The target is a bacteriophage CI repressor helix-turn-helix domain-containing protein from Flavobacterium.

Target sequence: MNDATSRFLDVYEYLKTKKIVKNSRDFANELNISTSLFTEISKKRTNAGMIPIQNLIKKYKDIDANWLLTGEGSMIKNSSIEININYKELAEARLEIISLKDEKIEWLNKELKKKKGL

Starting nanobody, numbered sequentially along the chain: QVQLVESGGGLVQTGDSLRLSCAASGRTLSDLITGWFRQAPGKERELVAAIESDEGTTYYADFAKGRFTISRDNAKNMLYLRMSSLKPEDTAVYYCAADDLDNDDFKAEYFDYWGQGTQVTVSS

Modelled complex:
Amino acid sequence: MNDATSRFLDVYEYLKTKKIVKNSRDFANELNISTSLFTEISKKRTNAGMIPIQNLIKKYKDIDANWLLTGEGSMIKNSSIEININYKELAEARLEIISLKDEKIEWLNKELKKKKGL
Amino acid sequence: QVQLVESGGGLVQTGDSLRLSCAASGRTLSDLITGWFRQAPGKERELVAAIESDEGTTYYADFAKGRFTISRDNAKNMLYLRMSSLKPEDTAVYYCAADDLDNDDFKAEYFDYWGQGTQVTVSS
């Protein structure tokens, strides 16, 4: 059993955990391979050949083909990860700005009350 | 892991009916492909009937069609095989089996989880 086949099966488990695929039949259908072929691969009786691997990469664009074939890097493409990190950082920065603006509004309200007392 | 325990086997007469039961623990049967296999002395295990995961599509071997009914009770986590019009050639050890992966072949080697088996003997 080669390492690429192990990573192919890791992708299946990932997609199932994320509920992107329901079960083994659903995954085989999405890849246009027979359930028997996927069973042989999953029971480690044969390696995932070029067709299952090719169909996986074509179907699931976020999966890094270089990682799948070589094991280097990560399962999910860096560009997809980088985009998600950037949106999280932007959201966090925006929340911090809102918090600072709320503090300034509160301070300004206190200043207005002081001058009203005069 | 899955544990499977069969019950309901025994000695019966030709033409009788019999219901086999399989109690499962460790996993929910609706998450698994499940089925019944049988093995007569000197023969290989052969499929009797199977139920796929989730929606429970059933499959029957040709010798079982019209005589046997497989069913699954998800609330009790039980698998059943009702056998009617029993014949001496139905004499075998009957096994409950399950696996994580649905497949179209229902080959015994594709099932990872097995019960210990229950003997069914049909006398003439």

All structures and outcomes here are computed predictions, and none has been tested in the lab.

## Trial 1: Glu55Asp

Glu55Asp shortened an acidic side chain in the binder's CDR2 that had no steady contact with the target. Applied to the starting design, the initial reference, it was predicted to be neutral for binding.

The variant could not be placed confidently on the target, but a similar residue at a non-contacting position plausibly changed little. The reference stayed as it was.

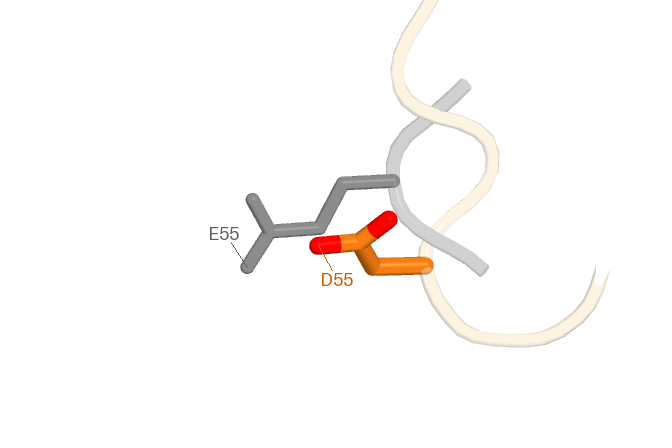
Glu55Asp, with the old side chain gray and the new one orange; target residues, blue in close-ups, are too distant to appear here. Throughout, dashed lines are the polar contacts of just the one model drawn; the text follows the consensus of the predictions, so the two can differ.

## Trial 2: Asp99His and Glu109Asp

Asp99His and Glu109Asp came together in CDR3. Asp99 had formed a salt bridge with the target's Lys43, while Glu109 lay against the target's Arg45 and made a backbone hydrogen bond to it. Predicted binding after the pair was worse than that of the reference.

No reliable pose emerged. Losing the negative charge beside Lys43 is a plausible cause, though the trial could not separate the substitutions. Both were dropped.

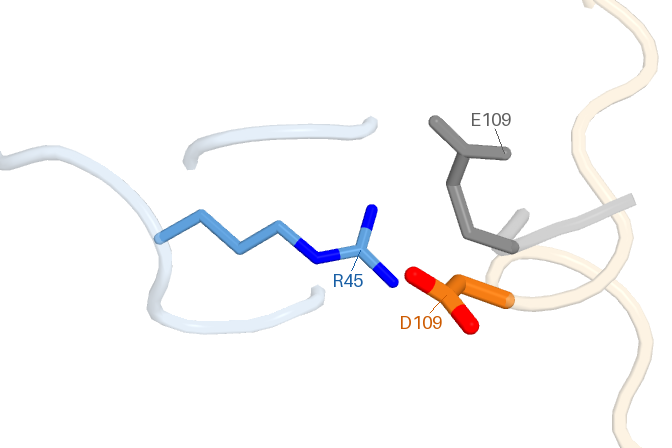
Glu109Asp, shown with the target's Arg45.

## Trial 3: Leu101Trp

Leu101Trp put a large aromatic side chain into CDR3, where leucine had rested against the target's Ser24 and Thr39. For this variant, modelled association was disfavored relative to the reference.

Its contacts were uncertain, but tryptophan's rigid double ring may have fitted this helical surface less well. Leucine stayed.

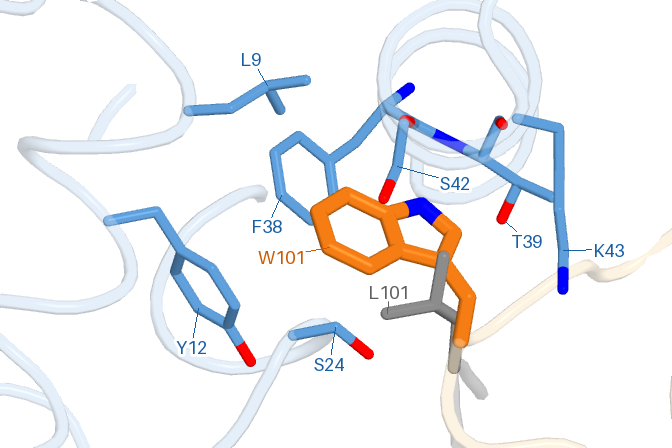
Leu101Trp laid onto the earlier design's pose, with target residues including Ser24, Phe38, Thr39 and Lys43.

## Trial 4: Asp105Gln

The binder's Asp105 hydrogen-bonded to the target's Ser36, and Asp105Gln made it longer and uncharged. In the predictions, the mutant looked like a wash.

Gln105 lay against Ser36 and made a backbone hydrogen bond to it. Elsewhere, the target's Arg25 gained contacts with the binder's Ser53 and Asp102 but lost its salt bridge to the binder's Asp104. Asp104 also lost a hydrogen bond to the target's Thr35, and the binder's Leu101 came away from the target's Ser24. Gains and losses may have cancelled, and the substitution was not kept.

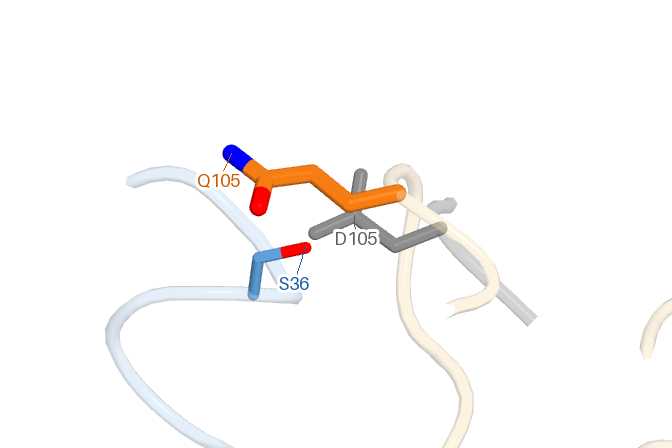
Asp105Gln beside the target's Ser36.

## Trial 5: Leu101Tyr

Leu101Tyr placed a different aromatic residue where the binder's leucine met the target's Ser24 and Thr39. The variant was predicted to bind about as well as the reference.

Without a dependable pose, contacts could not explain why tyrosine fared better than tryptophan. Its single ring may have been easier to accommodate. The reference kept leucine.

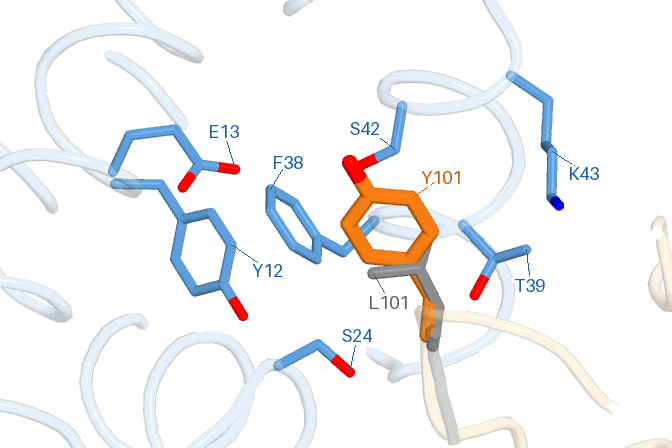
Leu101Tyr among target residues including Tyr12, Ser24, Phe38 and Thr39.

## Trial 6: Tyr110Lys

Tyr110Lys replaced a CDR3 ring that sat against the target's Thr39, Glu40 and Arg45 and hydrogen-bonded to Glu40. The substitution was predicted to be detrimental to binding.

Where the lysine settled was unclear. It could in principle pair with Glu40, but it probably sacrificed broad packing while bringing positive charge near Arg45. Tyrosine was retained.

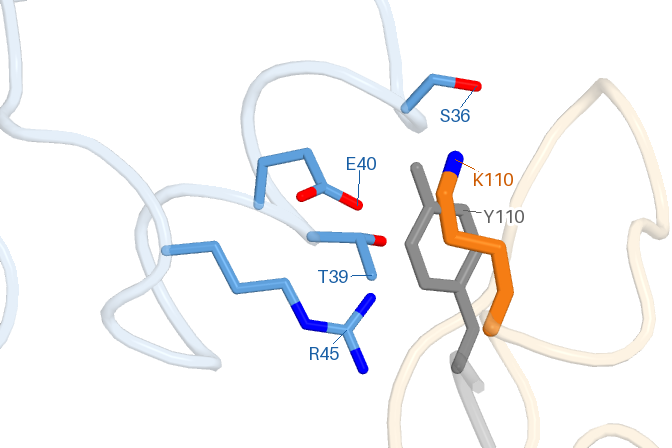
Tyr110Lys with the target's Ser36, Thr39, Glu40 and Arg45.

## Trial 7: Asp104Lys

Asp104Lys reversed the charge of a CDR3 residue that formed a salt bridge with the target's Arg25 and hydrogen bonds with its Thr35. Computed binding fell below that of the reference.

The new arrangement was uncertain. Trial 4 had lost the same salt bridge, alongside other changes, at no net cost, so repulsion between lysine and Arg25 may have mattered here. Asp104 stayed.

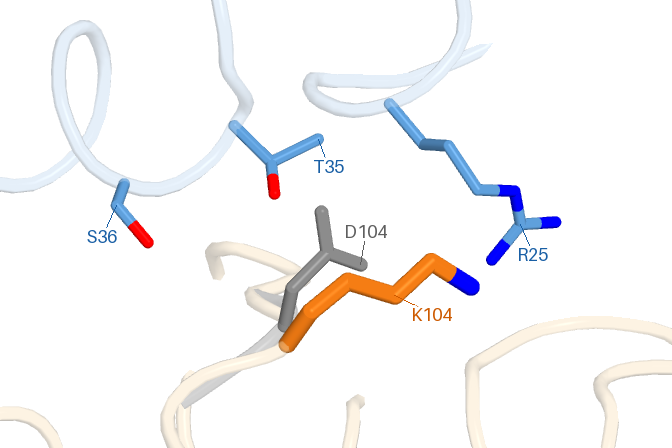
Asp104Lys with the target's Arg25, Thr35 and Ser36.

## Trial 8: Ile33Glu and Asp102Val

Ile33Glu changed a CDR1 residue with no lasting target contact, and Asp102Val changed a CDR3 residue that made a backbone hydrogen bond to the target's Ser24. With both in place, predicted association was favored over the reference.

Val102 kept that bond and packed against the target's Asn23 and Arg25, while Glu33 made no steady contact. The binder's neighboring Asn103 now touched the target's Thr35 and hydrogen-bonded to its backbone and to the target's Thr39. Valine may have offered a better packing surface and helped seat the loop, but neither substitution was tested alone. Both entered the new reference.

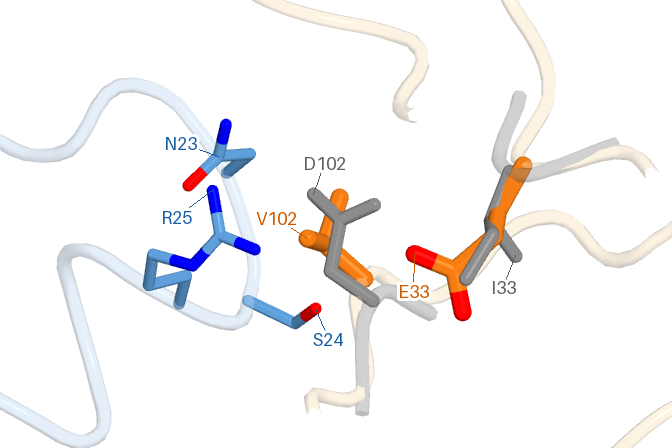
Asp102Val and Ile33Glu, with the target's Asn23, Ser24 and Arg25.

## Trial 9: Leu101Ile

Leu101Ile swapped the binder's leucine, still against the target's Ser24 and Thr39, for its isomer. As modelled, the mutant looked like a large step backward.

It gave no trustworthy pose. Isoleucine is similarly hydrophobic but branches closer to the backbone. Since tyrosine had been tolerated in the earlier reference and tryptophan had not, shape probably mattered more than size alone. Leucine remained.

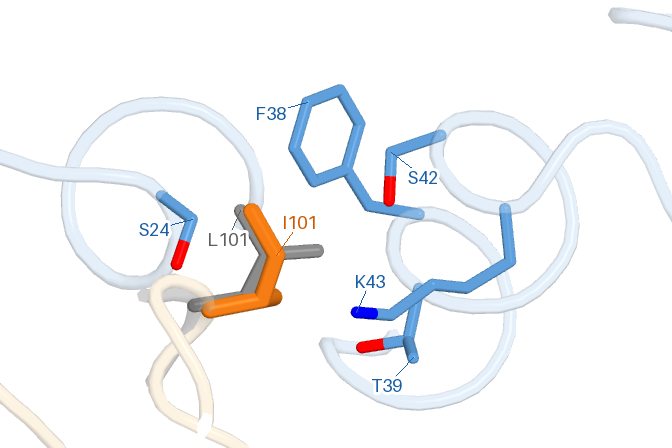
Leu101Ile with the target's Ser24, Phe38, Thr39, Ser42 and Lys43.

## Trial 10: Asp99Thr

Asp99Thr put a neutral, polar residue in place of the binder's salt-bridge partner for the target's Lys43. The variant was predicted to bind far more loosely than the reference.

Its position on the target was unresolved, but threonine cannot supply aspartate's negative charge, making the lost pairing a likely cause. It was discarded.

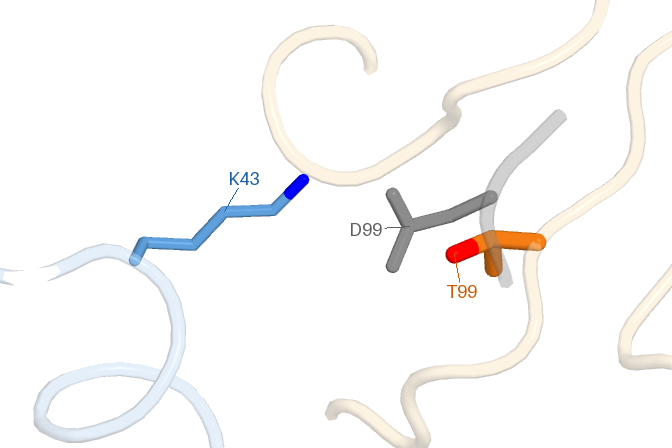
Asp99Thr and the target's Lys43.

## Trial 11: Ala108Val

Ala108Val enlarged a CDR3 residue that had no consistent contact with the target. Applied to this binder, it was predicted to be beneficial for binding.

Val108 made no steady contact either, and the binder's Asp105 lost its hydrogen bond to the target's Ser36, so the contacts did not explain the gain. Valine may have supported the loop's shape from within. The variant became the reference.

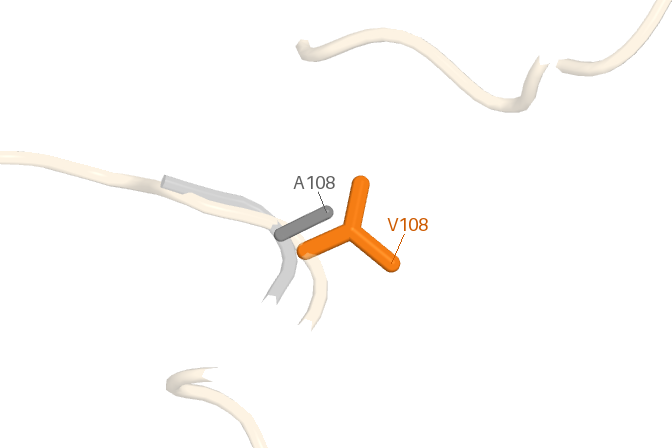
Ala108Val, with no target residue near enough to draw.

## Trial 12: Glu52Asp

Glu52Asp shortened a CDR2 side chain that formed a salt bridge with the target's Arg25. Predicted binding after the substitution was better than that of the reference.

Asp52 preserved the salt bridge. A shorter, less flexible side chain might hold the same charge in place at a smaller cost in freedom of motion, though no new contact accounted for the result. It was carried into the reference.

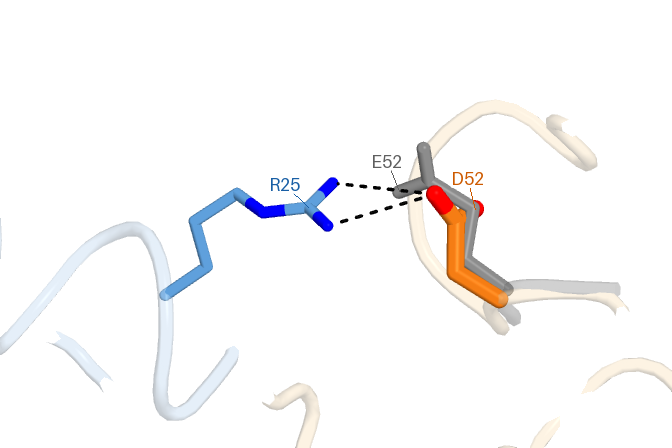
Glu52Asp beside the target's Arg25.

## Trial 13: Asp99Ser

Asp99Ser exchanged the binder's acid facing the target's Lys43 for a small hydroxyl side chain. Modelled association was strongly disfavored relative to the reference.

Ser99 had no lasting contact with the target. Because unbranched serine fared badly just as threonine had, missing charge seemed a better explanation than awkward branching. Aspartate stayed.

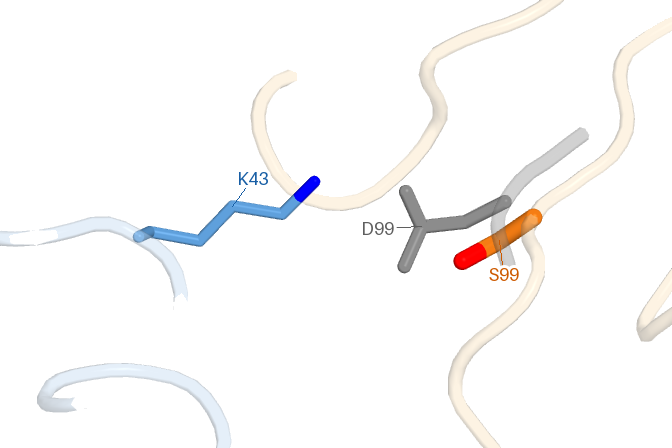
Asp99Ser with the target's Lys43.

## Trial 14: Asn103Thr

The binder's Asn103 lay against the target's Thr35, hydrogen-bonding to that residue's backbone and to the target's Thr39. Its replacement in Asn103Thr looked like a step backward in the predictions.

Thr103 merely rested against Thr39. The binder's Asp104 also lost its backbone hydrogen bond to Thr35, although its Tyr110 gained one to the target's Lys43. Threonine probably lacked the reach and bonding geometry of asparagine's amide, and was not kept.

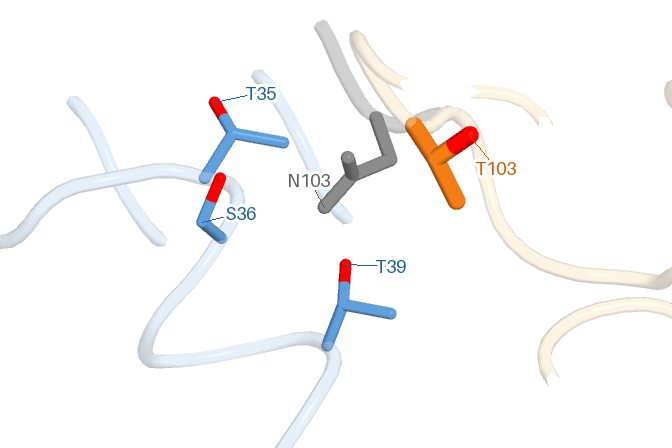
Asn103Thr with the target's Thr35, Ser36 and Thr39.

## Trial 15: Asp54Glu and Asp104Asn

Asp54Glu lengthened one binder acid while Asp104Asn neutralized another. By now Asp54 formed salt bridges with the target's Lys22 and Arg25, lay against Arg25 and hydrogen-bonded to the target's Asn23. Asp104 paired with Arg25 too and hydrogen-bonded to the target's Thr35. The double mutant was predicted to bind much more loosely.

No convincing pose was found. Disturbing the acids around Arg25 was a likely cause, but either substitution or both could have been responsible. Neither was retained.

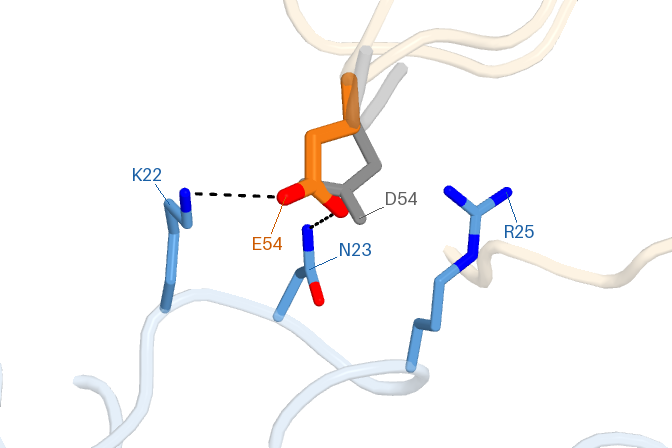
Asp54Glu with the target's Lys22, Asn23 and Arg25.

## Trial 16: Asp99Arg

Asp99Arg placed a long, positive side chain where the binder's aspartate paired with the target's Lys43. It was predicted to be highly detrimental to binding.

Arg99 found no steady partner. The binder's Asn103 gained hydrogen bonds to the target's Thr35 and Ser36, but the binder's Asp54 lost its salt bridge to the target's Arg25, and its Asp104 lost a hydrogen bond to Thr35. Every replacement at position 99 had removed the negative charge, suggesting that Lys43 called for an acid. Asp99 remained.

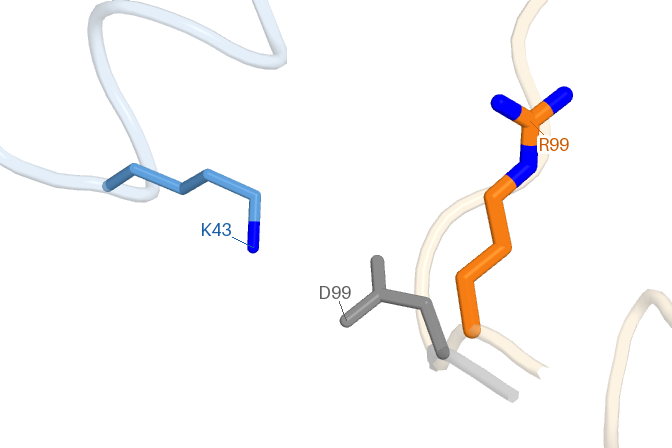
Asp99Arg and the target's Lys43.

## Trial 17: Phe106Pro

Phe106Pro replaced an aromatic CDR3 residue that made no stable contact with the target. For this variant, computed association was favored over the reference.

Pro106 had no steady target contact either, but nearby the binder's Asn103 gained a hydrogen bond to the target's Ser36, and the binder's Asp104 settled against the target's Thr35. The binder's Tyr110 stopped packing against the target's Glu40. Proline restricts the backbone and may have held the loop in a useful shape. It was kept.

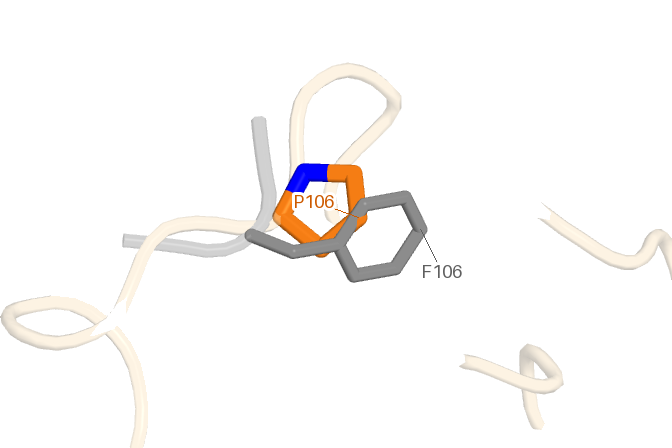
Phe106Pro, with no target residue close enough to show.

## What this target wants

The best design carried Ile33Glu, Glu52Asp, Asp102Val, Phe106Pro and Ala108Val. It was predicted to bind far better than the starting nanobody, with moderate confidence in the modelled interface.

Final sequence: QVQLVESGGGLVQTGDSLRLSCAASGRTLSDLETGWFRQAPGKERELVAAIDSDEGTTYYADFAKGRFTISRDNAKNMLYLRMSSLKPEDTAVYYCAADDLVNDDPKVEYFDYWGQGTQVTVSS

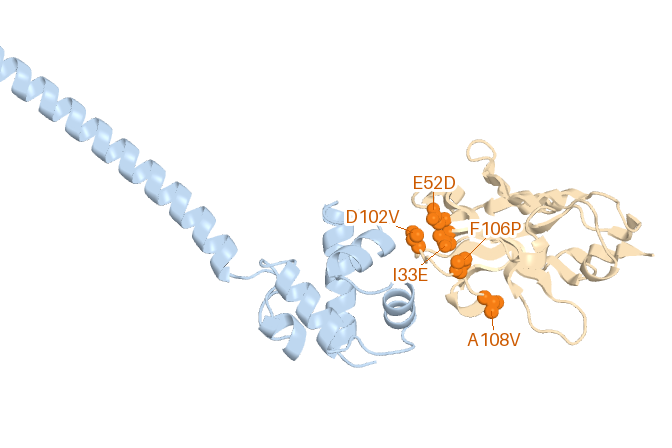
The whole final complex, with the target pale blue, the binder pale orange and side chains that differ from the start as orange spheres.

The predictions favor short acids facing the target's positive residues. The binder's Asp52, Asp54 and Asp104 surrounded the target's Arg25, with Asp54 also reaching its Lys22. The binder's Asp99 and Asp112 paired with the target's Lys43.

Between these charges, they favor closely fitted CDR3 side chains: Leu101 against the target's Ser24 and Thr39, the Asn103 amide bonding to the target's Thr35, Ser36 and Thr39, and the Tyr110 ring against Thr39. Val102 added packing against the target's Asn23 and Arg25, though its benefit was seen only together with Glu33. Pro106 and Val108 helped without steady target contacts, perhaps by shaping the binder's loop.

The predictions argue against removing the binder's charge at position 99, placing lysine at 104 or 110, using isoleucine or tryptophan at 101, shortening Asn103 to threonine, or combining Asp54Glu with Asp104Asn.